# Fitting an antibody to a charged face of acylphosphatase

This site on acylphosphatase poses a problem of mixed chemistry. Acidic and basic side chains lie close together on a helix, flanked by loops that offer an aromatic ring and exposed backbone. A binder that displaces water here has to compensate the polar groups it covers, and a charge that attracts one residue may repel its neighbour.

The target sequence is: MTTNNNGQAEERRAKTVRVLIKGRIQGVFYRNWTVENARELGMNGWVRNRRDGSVEALFSGDTQLVDRMVEKCRCGPNGASVTGVQVHPSSETAGDGFQKKPTL

The starting antibody Fv is: VH: QVQLVQSGAEVKKPGASVKVSCKASGYTRTSQRINWVRQAPGQGLEWMGWITLNKGRTDYAQKVQGRVTMTADTSTSTAYMDLRSLRSDDTAVYYCARLFYTDGGQLKSVWGQGTTVTVSS VL: DIVMTQTPLSLSVTPGQPASISCKSSQSLDDDDGEVDLYWYLQKPGQPPQLLIYEASNRASGVPDRFSGSGSGTDFTLKISRVEAEDVGIYYCMQKDDTTWTFGQGTKVEIK

In silico complex, binder last:
């Protein structure tokens, strides 16, 4: 049995990430899937399509749950074919709740 | 497997209140919305609002605003819907429900079995 | 406020024949990218509602392929290619936005 003196406290800290998802992911309801999963995990932020075919999201919340959300994004909904997920730390202030944003 | 199990039937007089519970079993996440929907005899489905189990955030349908209070007990994964100042037209089956994506990415809808509330003199 | 209107309100069908139910919204349900968050439920006698179709045309798990959904904008249709006795009940369309669920008034389907 392994104990971690400070790891649990650090894992409870909040973080914010900006995520860029690539693949065949537009037109398969990826944003709907994202909203429901992000809300389920207590995320604040947003998701949007980009004109280059990618999906962009901001996830803000508990560090472990943000990591969980990012891992879920690698699969997505039925019909999605994700080829890459890029994650960048962000200082953007997330609003309250999780919503879709207009396509950029 | 996620299930929603509701409290038993209630008979109430006009002016009383009722508190219906909805326990989520198989629950692994804390921020899900539990929606409440009611159905009067011979009538359609009427959305009443939702609550999140973890933070107790709510949104109420305008028609019941002011008479309903939804609460949650995170430790038991139980949502509650308290409807006050009952009238005979509050007689209905009250459902809790949630909508979620499976790990395979398909949408699933889970409803409680319903709680019959009868309001009569 | 979005209003969801179903037609017909009641439908008697001979077993094995097709059925079609219309759901119209008071405003377009399409998002900026043409995706539609429209649902169909079946409520069998004495049971809670069960999901048939989500996102206008996706069958929920375990739903037979005789059920199909279609439509966009304000006009949506649920079709049953061959009605069976187990399909009896009340069919509801539903839209949801970020916060609320709005149901149609229901269509009762009976066997002749």

All structures and outcomes described here come from computational prediction, and none has been measured. Residues are numbered sequentially along each chain, with antibody residues marked heavy or light. Each step edits the reference, the best design up to that point, and is compared with it.

## 1. Light N58F

Light Asn58, in CDR-L2, grazes Phe29 on a target loop. What happens when N58F offers that ring an aromatic partner?

The edit is predicted to be severely damaging. The variant cannot be placed reliably on the target, so there are no new contacts to interpret. The larger ring may crowd this edge of the interface, but that is conjecture.

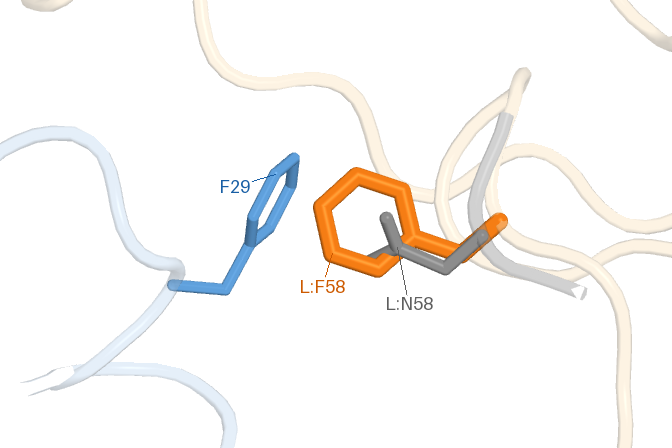
Light N58F beside target Phe29, with the old side chain gray, the new one orange and target residues blue. Each close-up shows one of several predicted models, with close polar atoms joined by dashes; some don't hold up in repeat predictions, and the text doesn't count them.

## 2. Heavy R29F

Heavy Arg29, in CDR-H1, sits near another positive charge, target Arg68. How does a neutral phenylalanine compare?

R29F is predicted to be harmless but no improvement, so the reference stays. Heavy Phe29 makes no lasting contact with the target. The repulsion it removes may have been mild, as is common between charges exposed to water.

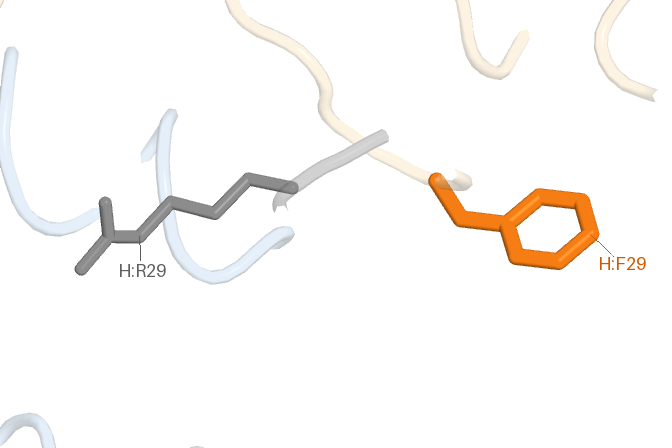
Heavy R29F, with the old binder overlaid on the new pose and no target residue near enough to draw.

## 3. Light D32E

Light Asp32, in CDR-L1, only just reaches target Pro102. What follows when D32E keeps the charge and adds a methylene?

The design ranks better and becomes the reference. Light Glu32 rests against target Thr103 and hydrogen-bonds to its backbone, suggesting that the extra length brings this loop within reach. Heavy CDR-H1 also gains hydrogen bonds to the target backbone at Glu36 and Arg39, while light Asp31 loses its salt bridge to target Lys100.

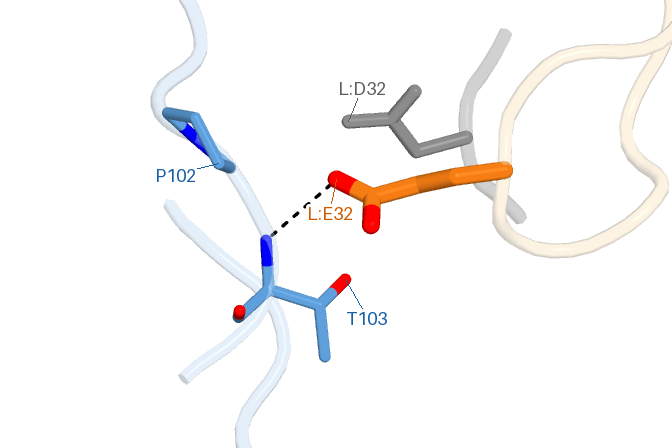
Light D32E with target Pro102 and Thr103.

## 4. Light V36E

Light Val36, also in CDR-L1, brushes target Phe29. How does the design respond to an acid in place of this small hydrophobic residue?

V36E is expected to give a much weaker binder and is dropped. Light Glu36 still only brushes the ring, so direct contacts do not explain the loss. Valine may instead help to shape its own loop.

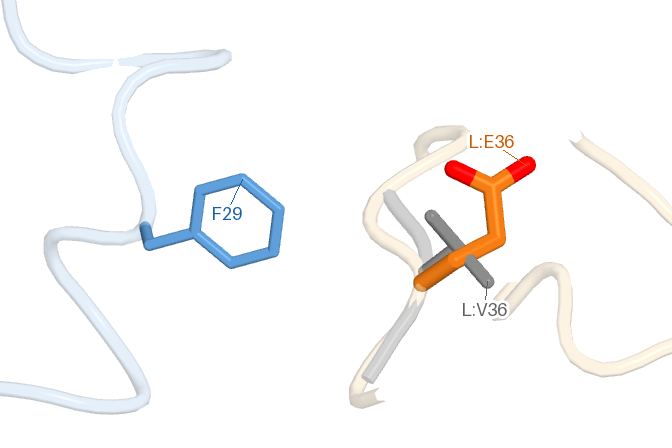
Light V36E next to target Phe29.

## 5. Heavy S31T

Heavy Ser31, in CDR-H1, hydrogen-bonds to the backbone of Arg39 on the target helix. What does the added methyl group of S31T do?

It is predicted to be harmful, and serine stays. Heavy Thr31 bonds to the backbone of target Glu40 instead, and heavy Thr30 and Gln32 lose hydrogen bonds to the helix. The branched side chain probably alters how this stretch of loop sits.

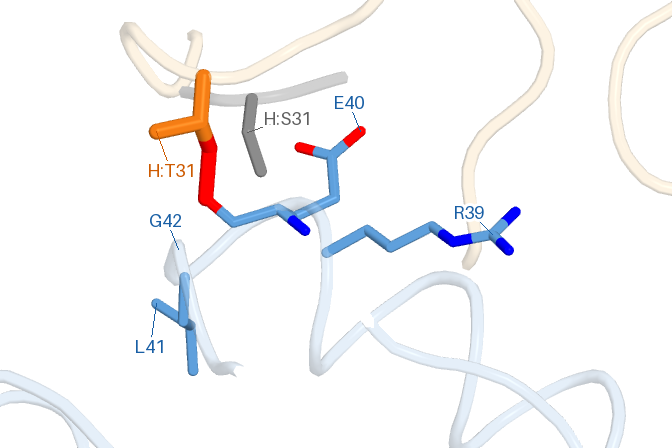
Heavy S31T near target Arg39 and Glu40, with the old binder overlaid on the new pose.

## 6. Light D31E

Light Asp31, in CDR-L1, forms a salt bridge with target Arg31. How does a longer acid fare here?

D31E ranks worse and is set aside. Light Glu31 bridges to both Arg31 and Lys100 of the target, but light Asp33 loses its hydrogen bond to target Thr103. The added ion pair may not repay that disturbance, or the cost of ordering a more flexible side chain.

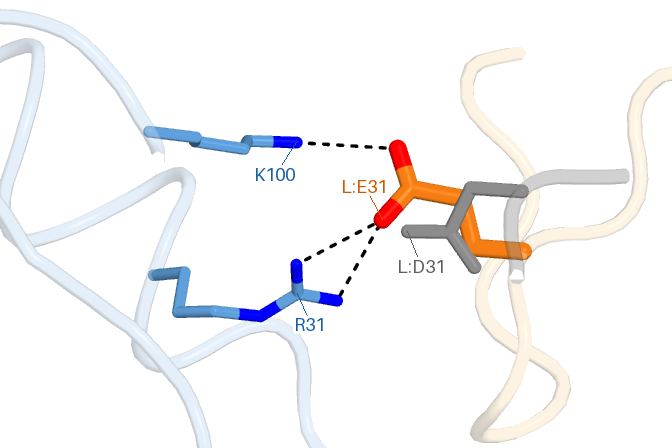
Light D31E with target Arg31 and Lys100.

## 7. Light E55M

Light Glu55, in CDR-L2, lies against target Phe29 and hydrogen-bonds to target Asn32. What is the effect of methionine, similar in length but nonpolar?

A far weaker binder is predicted, so glutamate remains. Light Met55 touches both target residues but lacks the hydrogen bond, and heavy CDR-H1 loses bonds to the backbone of target Arg39. The position seems to need a polar tip as well as surface contact.

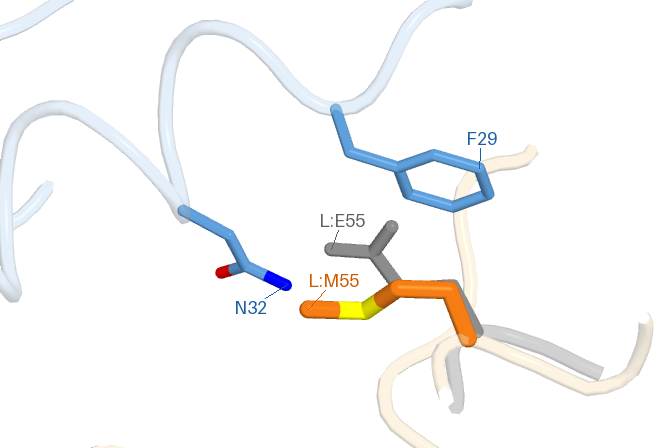
Light E55M with target Phe29 and Asn32.

## 8. Light D33Q

Light Asp33, in CDR-L1, pairs with the charge of target Arg31 and hydrogen-bonds to target Asn49 and Thr103. What comes of substituting a longer, neutral amide?

D33Q is predicted to be damaging and is not kept. Light Gln33 stays near these partners but engages them only faintly. Although glutamine can form hydrogen bonds, this spot appears to suit the charge and short reach of aspartate.

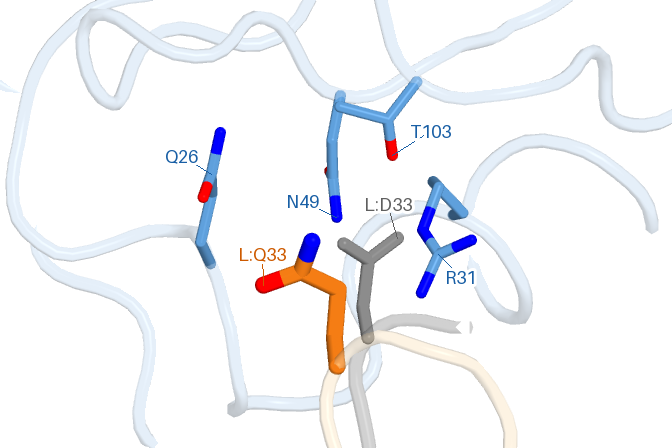
Light D33Q among target Gln26, Arg31, Asn49 and Thr103.

## 9. Heavy Q32K/R33Y/R57H

In CDR-H1, heavy Gln32 hydrogen-bonds to target Glu36 and leans on Arg39 and Glu40, while heavy Arg33 sits near the like charge of target Arg39. In CDR-H2, heavy Arg57 forms a salt bridge with target Asp96. How do the three edits fare together?

The combination ranks worse, leaving the reference unchanged. Heavy Tyr33 settles against target Arg39, but heavy Lys32 merely skims target Glu40 and heavy His57 has no stable partner. The lost polar bonds plausibly outweigh any relief from repulsion, though no single edit can be blamed.

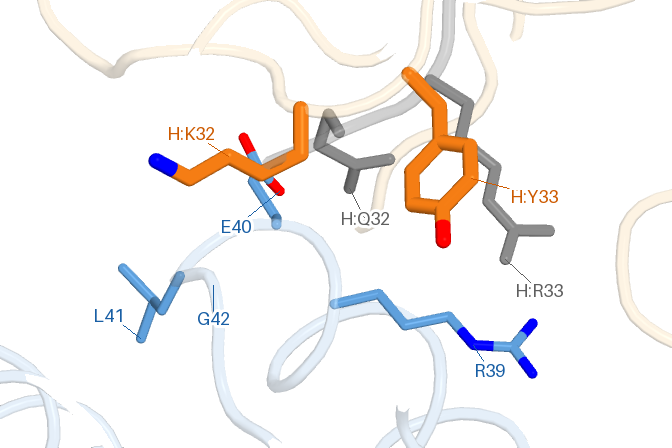
Heavy Q32K/R33Y near target Arg39 and Glu40, with the old binder overlaid on the new pose.

## 10. Light V36L

Light Val36 makes only glancing contact with target Phe29. What if V36L keeps the position hydrophobic and enlarges it a little?

This edit is predicted to be very harmful, and valine stays. Leucine touches the ring just as lightly, while heavy CDR-H1 loses hydrogen bonds to the target helix. With glutamate also faring badly, the likeliest reading is that the compact, branched shape of valine supports CDR-L1.

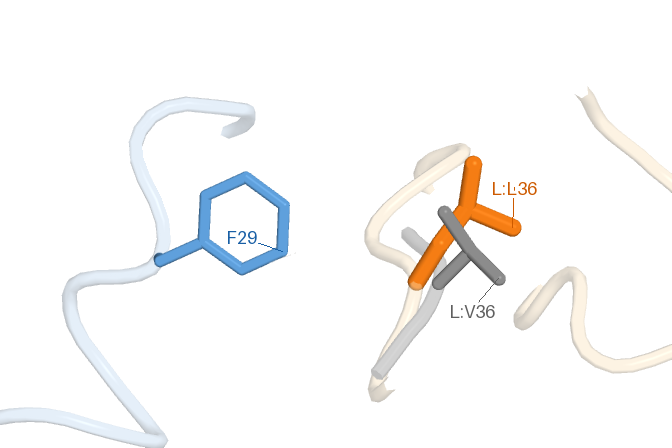
Light V36L next to target Phe29.

## 11. Light T99D

Light Thr99, in CDR-L3, has no consistent contact with the target. What happens when T99D places a negative charge there?

The variant is expected to be a stronger binder and takes over as the reference. Light Asp99 forms a salt bridge with target Arg39, although it also approaches the negative charge of target Glu36. The attraction apparently prevails, perhaps because light Lys96 already pairs with that glutamate.

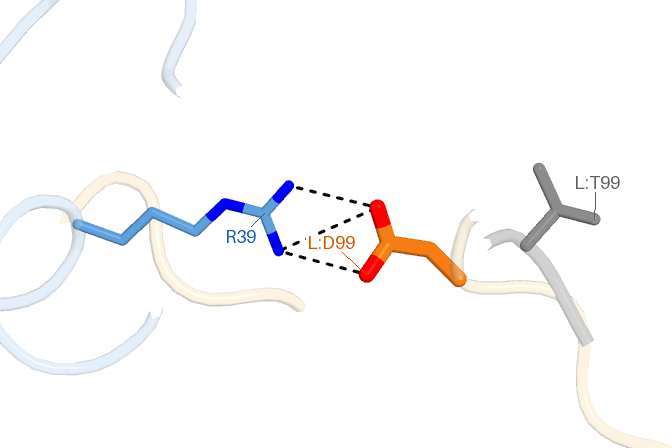
Light T99D with target Arg39.

## 12. Heavy N54F/T102N and light A56V

Heavy Asn54 in CDR-H2, heavy Thr102 in CDR-H3 and light Ala56 in CDR-L2 all lack a regular partner on the target. What does editing them together do?

The set is predicted to be advantageous, and all three edits enter the reference. None of the new residues engages the target steadily either. Elsewhere, heavy Tyr101 regains contact with target Asn32 and light Glu32 adds a hydrogen bond to target Thr103, while heavy Gln32 loses contacts with the helix. The benefit may be indirect, but the contacts do not settle its cause and no edit can be credited alone.

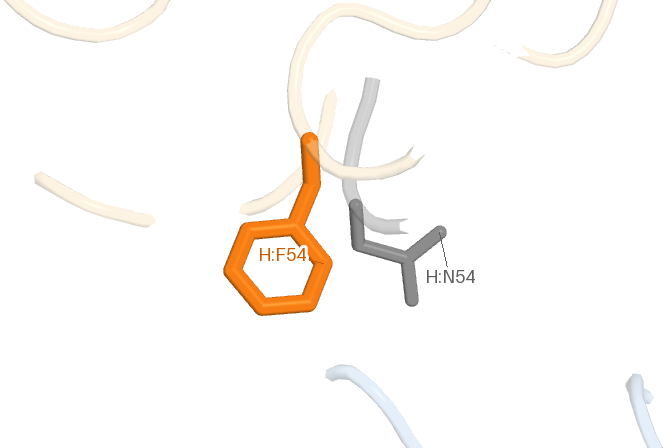
Heavy N54F, with no target residue near enough to draw.

## 13. Heavy G104Y and light D33Q/D37R

Heavy Gly104, in CDR-H3, lightly touches target Asn78. In CDR-L1, light Asp33 holds target Arg31, Asn49 and Thr103, and light Asp37 hydrogen-bonds to target Asn32. What results from adding a ring and replacing both acids?

The design ranks far worse and is discarded. Heavy Tyr104 gains little contact, while light Gln33 and Arg37 lie against target Arg31 and Asn32, respectively, without the former polar bonds. Light Arg37 also brings positive charge near target Lys100. Making this loop less acidic probably suits the basic patch poorly, though the edits' shares cannot be separated.

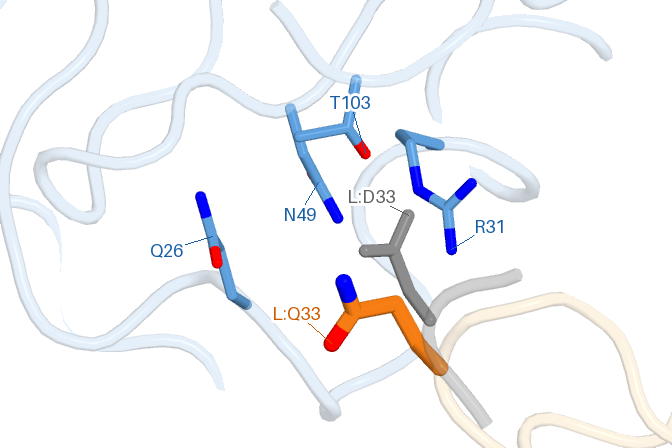
Light D33Q, one of this step's edits, with target Gln26, Arg31, Asn49 and Thr103.

## 14. Heavy S31G

In the current reference, heavy Ser31 makes a backbone-to-backbone hydrogen bond with target Glu40. What happens when S31G removes its side chain?

The edit is predicted to be tolerated, with no clear gain, so the reference keeps serine. Heavy Gly31 makes the same kind of bond with target Arg39. Together with the threonine result, this suggests that the backbone does the work and a small residue leaves it room.

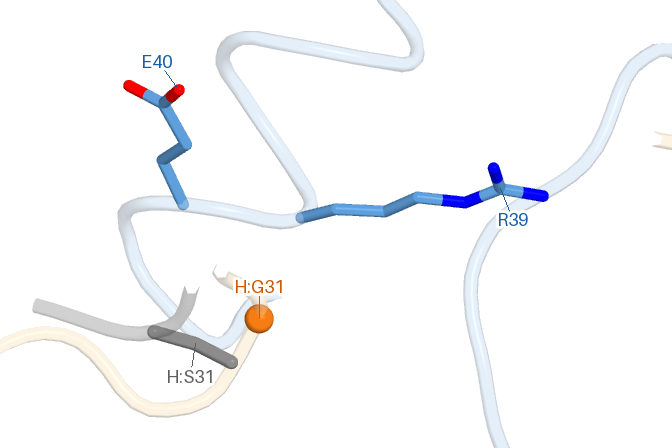
Heavy S31G with target Arg39 and Glu40.

## 15. Light D33L

Light Asp33 still has its salt bridge to target Arg31 and its hydrogen bonds to target Asn49 and Thr103. How does leucine, similarly forked but nonpolar, compare?

A weaker binder is expected, and D33L is not carried forward. Light Leu33 nestles against target Gln26 and Asn49 but cannot make the polar bonds. As with glutamine, contact alone seems a poor substitute for the carboxylate.

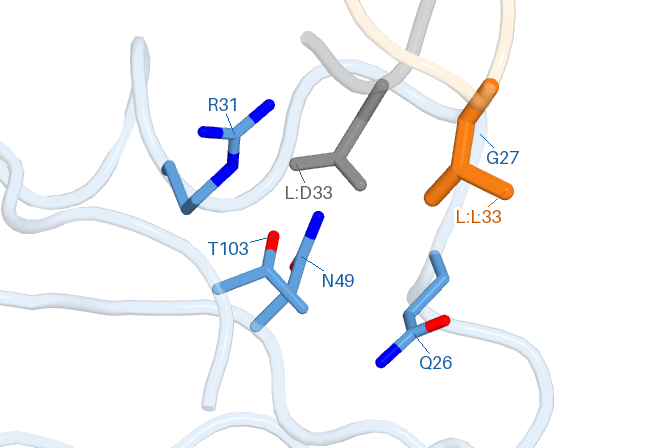
Light D33L among target Gln26, Arg31, Asn49 and Thr103.

## 16. Light E35I

Light Glu35, in CDR-L1, hydrogen-bonds to the target backbone at Gly27, Val28 and Phe29, lies against Phe29 and forms a salt bridge with target Arg31. What does a hydrophobic isoleucine do beside that ring?

E35I is predicted to be highly damaging and is rejected. No dependable model of the complex emerges, so its contacts are unknown. Isoleucine's side chain can neither accept hydrogen bonds nor balance an arginine, which suggests that the glutamate acts as an anchor.

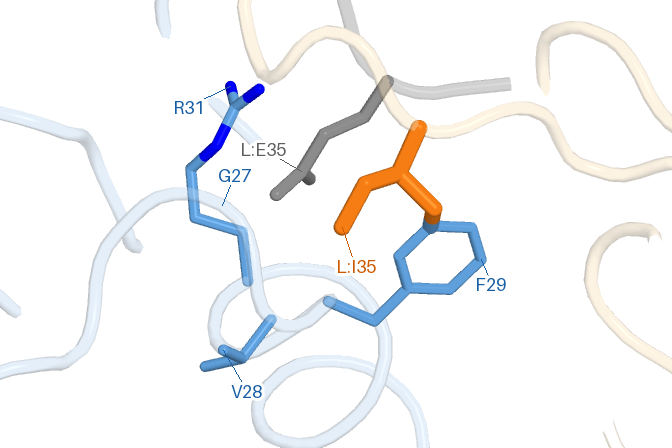
Light E35I with target Gly27, Val28, Phe29 and Arg31.

## The best design and what the target asks of a binder

The best design overall is the reference from step 12, carrying heavy N54F/T102N and light D32E/A56V/T99D. It ranks far better than the start, and its interface is modelled with confidence.

Its sequence is: VH: QVQLVQSGAEVKKPGASVKVSCKASGYTRTSQRINWVRQAPGQGLEWMGWITLFKGRTDYAQKVQGRVTMTADTSTSTAYMDLRSLRSDDTAVYYCARLFYNDGGQLKSVWGQGTTVTVSS VL: DIVMTQTPLSLSVTPGQPASISCKSSQSLDDEDGEVDLYWYLQKPGQPPQLLIYEVSNRASGVPDRFSGSGSGTDFTLKISRVEAEDVGIYYCMQKDDDTWTFGQGTKVEIK

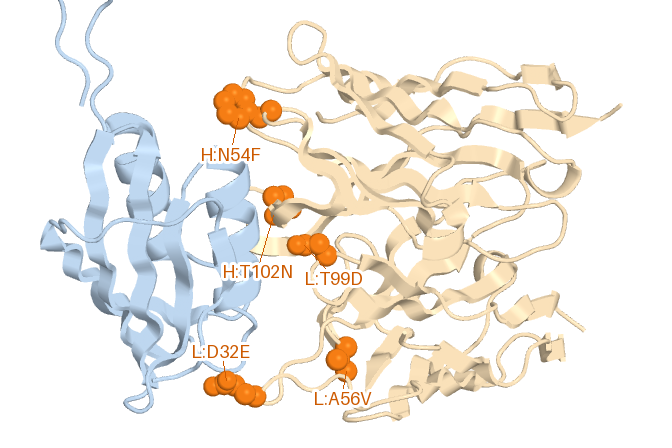
The whole final complex, with the target pale blue, the binder pale orange and side chains that differ from the start as orange spheres.

The predictions favor an acidic CDR-L1 around target Arg31, with each acid cut to length. Light Asp31 and Asp33 are best short, while light Glu32 reaches target Thr103 and light Glu35 grips the backbone from target Gly27 to Phe29. Light Glu55 and Asp37 supply hydrogen bonds to target Asn32, though only the former is tested alone.

Along the helix, the favored design meets each charge with its opposite: light Asp99 for target Arg39, light Lys96 for target Glu36 and heavy Arg98 for target Glu40. Heavy Lys55 and Arg57 pair with target Asp96, heavy Tyr101 covers target Asn32, Trp33 and Glu36, and heavy Gly105 and Gln106 meet target Asn78. Of these positions, only light 99 is probed by a single edit. Heavy position 31 does best with a small residue, serine or glycine.

The predictions argue against trading the bonded acids at light 33, 35 and 55 for neutral side chains, putting a bulky ring at light 58, or replacing light Val36 with something longer. Even beside target Phe29, they favor well-placed polar groups over added hydrophobic bulk.